User: The target is ADP-ribose 1''-phosphate phosphatase from Neocallimastigaceae: MKILKNKNLFKLGKGKNTCLCITTNGKVKKNGLAVMGAGIALHANKRFKLDEILGKKLQKFGNHVFDLGIYGSGFHIASFPTKNHWRGKSSKKLIEQSAVELVELADKIGLTEVYLPKPGCQNGHLNWEDVLQIIEKQLDDRFTVIINDDKRIENDNIEKK

The starting design is an 81-residue minibinder: SDRALLERMVDEMLRALYEGPDRRASAAFRRAATRRRLRLAEELAARFDPDLARRIRRIRERGGGTIRDVFRLGYALRESR

The two are predicted to dock like this:
Amino acid sequence: MKILKNKNLFKLGKGKNTCLCITTNGKVKKNGLAVMGAGIALHANKRFKLDEILGKKLQKFGNHVFDLGIYGSGFHIASFPTKNHWRGKSSKKLIEQSAVELVELADKIGLTEVYLPKPGCQNGHLNWEDVLQIIEKQLDDRFTVIINDDKRIENDNIEKK
Amino acid sequence: SDRALLERMVDEMLRALYEGPDRRASAAFRRAATRRRLRLAEELAARFDPDLARRIRRIRERGGGTIRDVFRLGYALRESR
């Protein structure tokens, strides 16, 4: 498992064997759309409109990792659950489950580069060192965690290209 | 149905591993119990989905009898739907 600092997740999608992960929760609205919450999932939804497909998969299968389809230059977007409810706290159990399921997805569809944000450490209040110990047992060198400073949040919201 | 029974078995294995096995049970005992349940899951899957059964066998043979194997089983089961 690799770490990159201060990168815009949405600029790393380059081709068919690349996947961008967004941290998600398990809540579905009455109209069938997923609750995207705040942070990276909200920004991804503004770009790619992921709430309908995620909502359908959550209703059918529960709160799991899903391939949400192909976007942009041909990269995949996947959901990575860290919470069961958008108002709740992140769960180490759910992060462990999501890491295992993400590896299964990568093997199934032949992903070679998978990028994910730090799971559960901001609004989820989890300690990064604890989360790192969990996910590094599951994720191999196909997987890169993106770590950004608080001031880098504005760069995630600004399209330079 | 046999698929619904297998789905229930996965949920119960997860509950047992996370929510309260007997505190006196050793890690080795719990791993053996998980492997035994994976064998039963394999046999049940063979009754309705031989490809799923083969995938469960690979999980059981290559895994350590941990919760990771149960997560992989759950993923395989969802894919087979």

Where do they meet?

Expert: The target offers a mostly helical surface running from Lys93 to Lys108, flanked by Lys60, Phe61, His64 and Gln138. It mixes hydrophobic side chains, such as Val100 and Leu105, with the acidic Glu96, Glu101 and Glu104. The binder meets it mainly through helix 4, with Tyr18 reaching in from helix 1. Every structure and effect here is a computed prediction, with no lab measurement behind it.

User: What does Y18R/R72K do to the starting binder?

Expert: Predicted affinity increases greatly, and this becomes the parent sequence. Binder Tyr18 packs on target Lys93 and hydrogen-bonds to Glu96, whereas Arg18 makes a backbone hydrogen bond with Lys93 and another hydrogen bond to Gln97. Binder Lys72 still lies against target Glu104 but lacks the arginine's salt bridge. These exchanges don't readily explain so large a gain.

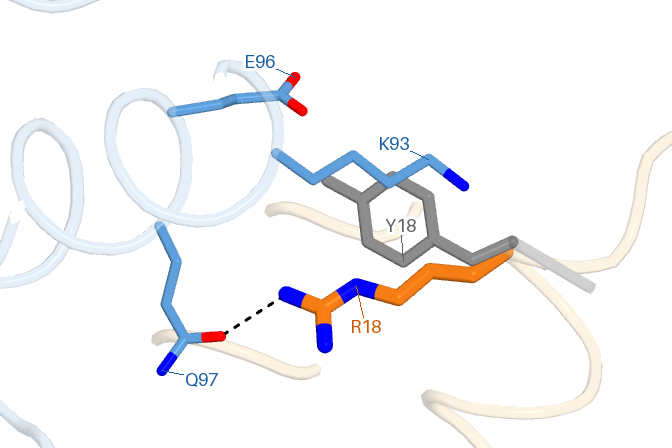
Y18R near target Lys93, Glu96 and Gln97, with the old side chain gray, the new one orange and target residues blue. In every panel, a dashed line is a polar contact in that particular model; the text follows the consensus of the predictions, so the two can differ.

User: And R18L/F71L?

Expert: This is predicted to diminish binding sharply, so the parent sequence stays. No reliable pose emerges, leaving only the old contacts to reason from. Leucine cannot supply binder Arg18's side-chain hydrogen bonding, and it may cover less of target Glu96, Gln97 and Val100 than the ring of binder Phe71.

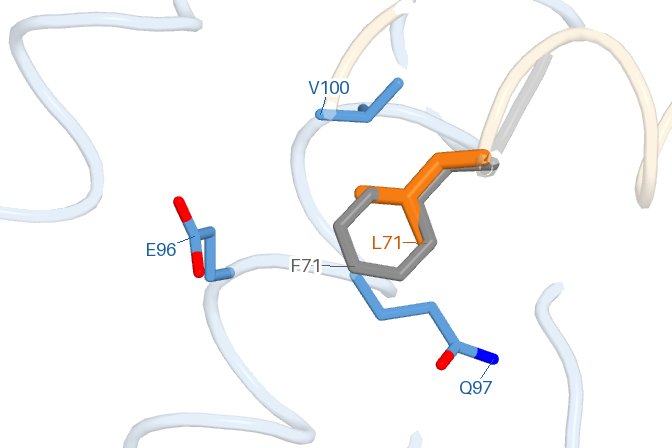
F71L overlaid on the earlier pose, beside target Glu96, Gln97 and Val100.

User: How does R68L/R78Y fare?

Expert: Predicted affinity decreases steeply, the placement becomes uncertain, and the pair is dropped. Binder Arg68 rests on target Val100 and hydrogen-bonds to Gln138. Binder Arg78 packs on target Phe61 and His64, hydrogen-bonds to His64 and forms a salt bridge with Glu101. Neither replacement is charged, which may matter on this acidic stretch.

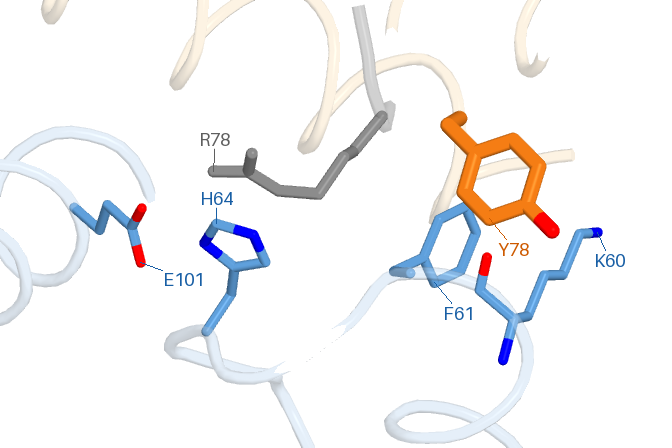
R78Y placed on the earlier pose, with target Phe61, His64 and Glu101.

User: What about R18W/R81W?

Expert: The pair is predicted to boost binding and becomes the parent sequence. Binder Trp18 trades the arginine's hydrogen bonds for packing on target Lys93. Binder Trp81, the terminal residue, gives up a hydrogen bond to the backbone of target Lys60 and lies against both Lys60 and Phe61. Broad rings plausibly suit the hydrocarbon stems of these lysines, though the two effects can't be separated.

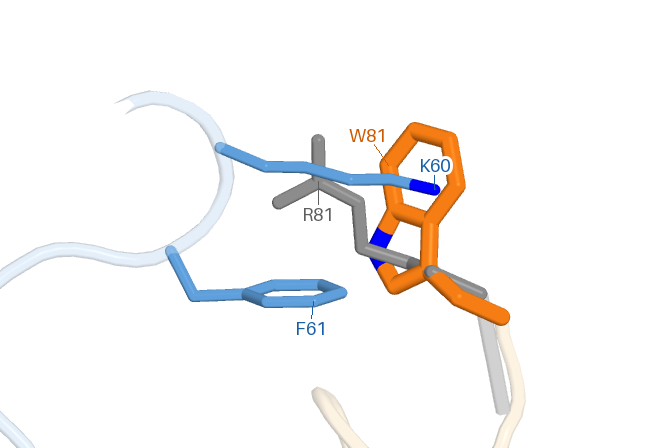
R81W beside target Lys60 and Phe61.

User: What happens with F71L/R78A?

Expert: A large decrease in predicted affinity leaves the parent sequence in place. The model finds no dependable arrangement. Binder Ala78 is too short to replace arginine's links to target His64 and Glu101, while Leu71 again removes the ring over target Val100. Either loss could be responsible.

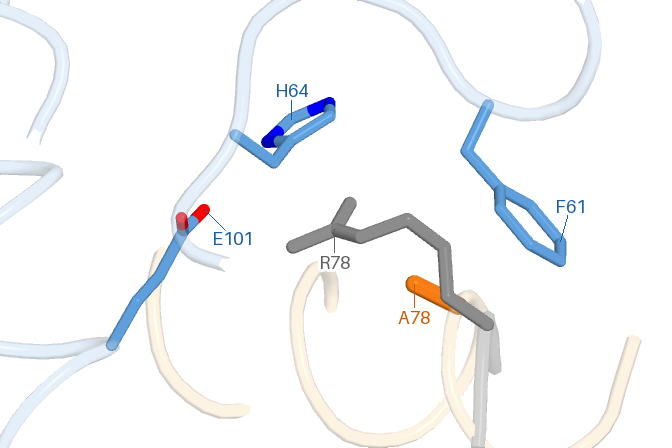
R78A superimposed on the earlier pose, near target Phe61, His64 and Glu101.

User: What does I67Y/K72Y do?

Expert: It is predicted to diminish binding severely and is set aside. Binder Ile67 has no consistent contact with the target, while Lys72 now lies along target Val100 and Glu104. Two bulky rings might crowd the interface or disturb the binder's own packing, but there is no trustworthy pose to check.

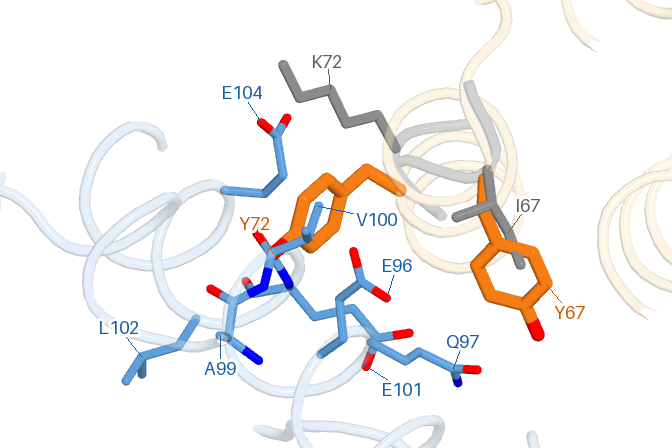
I67Y/K72Y overlaid on the earlier pose, near target Glu96, Val100 and Glu104.

User: And R68N/K72Q?

Expert: Predicted affinity decreases greatly, so neither mutation is kept. In the current parent sequence, binder Arg68 forms a salt bridge with target Glu96 and packs on Val100 and Gln138. The variant has no convincing pose. Its shorter, neutral amides remove two positive charges near the target's glutamates and probably cover less of Val100.

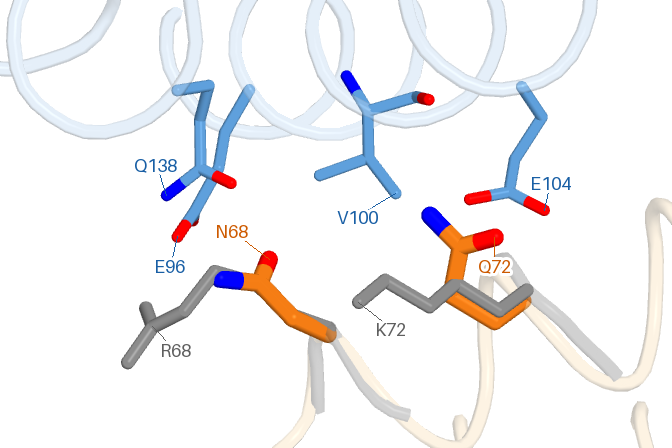
R68N/K72Q set on the earlier pose, with target Glu96, Val100, Glu104 and Gln138.

User: How does the step with I67V/Y75F turn out?

Expert: Predicted binding is essentially unchanged, and the parent sequence stays. Binder Phe75 packs on target Glu101, Glu104 and Leu105 just as tyrosine does, suggesting the hydroxyl is dispensable. Binder Val67 only grazes target Glu96. Elsewhere, binder Trp18 gains contact with target Gln97, and binder Arg68 exchanges its Glu96 salt bridge and Gln138 packing for a hydrogen bond to Gln138.

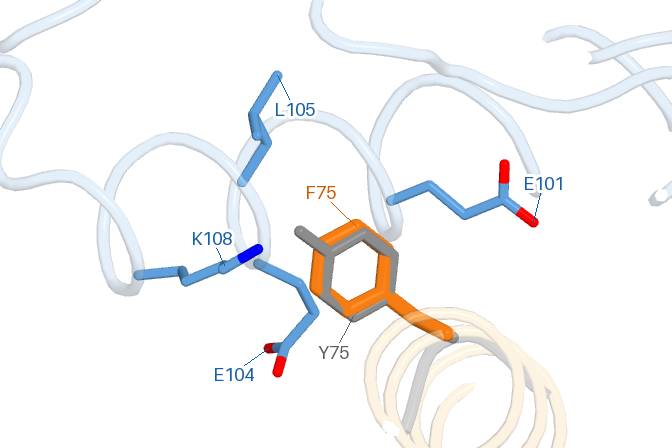
Y75F beside target Glu101, Glu104 and Leu105.

User: What about R78I/E79Q?

Expert: These mutations are predicted to diminish binding and are not carried forward. Binder Ile78 still packs on target Phe61 and His64 but loses the His64 hydrogen bond and Glu101 salt bridge. Binder Gln79 stays against target Lys108, with a backbone hydrogen bond in place of glutamate's salt bridge. Binder Arg55 also comes near the like-charged Lys108. Poorer charge pairing probably outweighs new contacts from binder Leu17 and Trp18 to target Lys93 and Leu94, respectively.

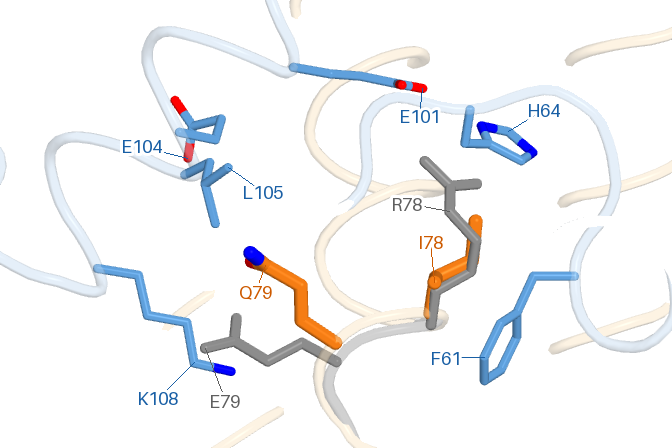
R78I/E79Q with target Phe61, His64, Glu101 and Lys108.

User: What is the effect of I67A/F71V?

Expert: Predicted affinity decreases drastically, and the parent sequence is retained. With the pose unresolved, the cause is an inference: binder Val71 may be too small to span target Glu96, Gln97 and Val100, and Ala67 may loosen the binder's own packing.

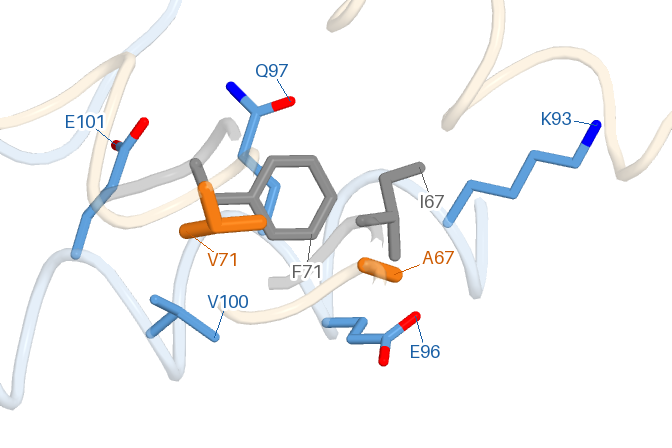
I67A/F71V overlaid on the earlier pose, near target Glu96, Gln97 and Val100.

User: And W18Q/Y75E?

Expert: The pair is predicted to diminish binding greatly and is discarded. The binder, which no longer has a well-defined placement, loses the ring against target Lys93 and the one against Leu105. Its Glu75 would also face target Glu101 and Glu104, where repulsion is likely.

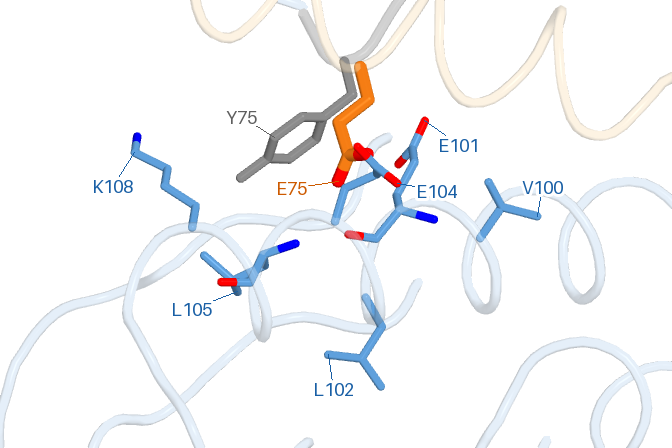
W18Q/Y75E's position 75 mutation laid on the earlier pose, near target Glu101, Glu104 and Leu105.

User: How does I67G/F71I do?

Expert: Predicted affinity decreases sharply, with no reliable pose, so the parent sequence stands. Binder Ile71 is hydrophobic but lacks a flat face to lay across target Gln97 and Val100. Glycine at binder position 67 could also destabilize helix 4, so the blame can't be assigned.

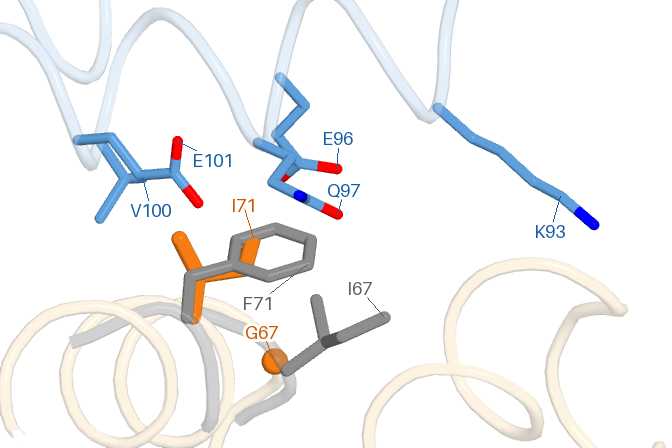
I67G/F71I placed on the earlier pose, with target Glu96, Gln97 and Val100.

User: What comes of R68A/R78Y?

Expert: This step is predicted to diminish binding heavily and is not kept. The docking is again uncertain. Both binder arginines disappear, and with them the salt bridges to target Glu96 and Glu101. Tyrosine might pack near target Phe61, but it cannot replace the charge.

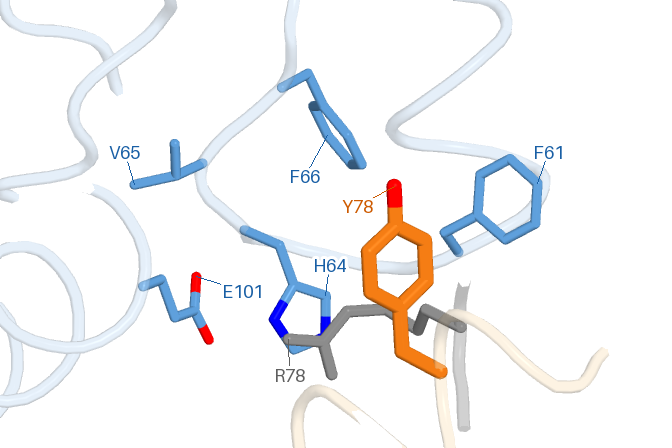
R78Y near target Phe61, His64 and Glu101.

User: What does F71Y/Y75F do?

Expert: Predicted affinity increases, making this the parent sequence. Binder Tyr71 still covers target Glu96, Gln97 and Val100, and binder Phe75 still covers Glu101, Glu104 and Leu105. Binder Arg68 shifts to hydrogen-bond with target Gln138, as it does with I67V/Y75F. That step's neutral result hints at a role for Tyr71, but no variant isolates it, and the contacts don't explain the gain.

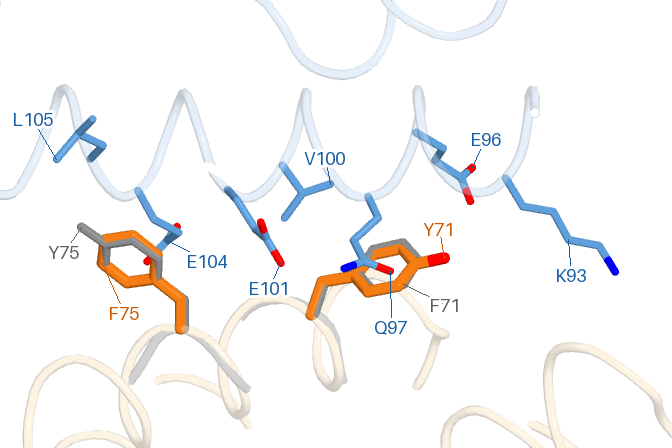
F71Y/Y75F with target Glu96, Gln97, Val100, Glu101, Glu104 and Leu105.

User: And K72N/F75R?

Expert: Predicted affinity decreases steeply, so the parent sequence holds. No credible pose emerges. Binder Asn72 may fall short of target Val100 and Glu104. Binder Arg75 might seem suited to the nearby target glutamates, but it removes the ring from Leu105 and could bring positive charge near Lys108.

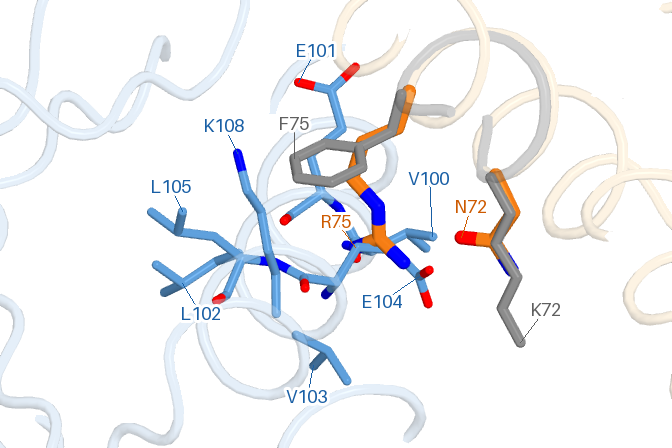
K72N/F75R overlaid on the earlier pose, near target Val100, Glu104, Leu105 and Lys108.

User: Which design comes out best overall?

Expert: The one carrying Y18W/F71Y/R72K/Y75F/R81W relative to the start: SDRALLERMVDEMLRALWEGPDRRASAAFRRAATRRRLRLAEELAARFDPDLARRIRRIRERGGGTIRDVYKLGFALRESW

Its interface is modelled with confidence, and its predicted affinity is far higher than the starting binder's.

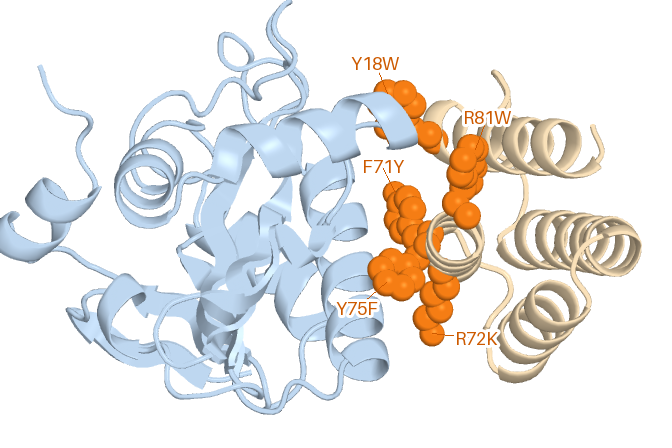
The final complex, with the target pale blue, the binder pale orange and side chains that differ from the start as orange spheres.

User: What does this target want from a binder?

Expert: The predictions favor aromatic rings flanked by long charged side chains, though mutations always come in pairs, so individual preferences are inferred. At the center, they favor tyrosine or phenylalanine at binder position 71, over target Glu96, Gln97 and Val100, and at 75, over Glu101, Glu104 and Leu105. At the edges, the best design has binder Trp18 on target Lys93 and Trp81 on Lys60 and Phe61, although arginine also serves at both.

Around the rings, they favor binder Arg68 reaching target Val100 and Gln138, Lys72 along Val100 and Glu104, Arg78 engaging Phe61, His64 and Glu101, and Glu79 paired with Lys108.

They argue against aliphatic residues at binder position 71, either charge at 75, and neutral replacements at 68, 72 or 78. Position 67 tolerates valine, but every variant with tyrosine, alanine or glycine there is predicted to bind far more weakly.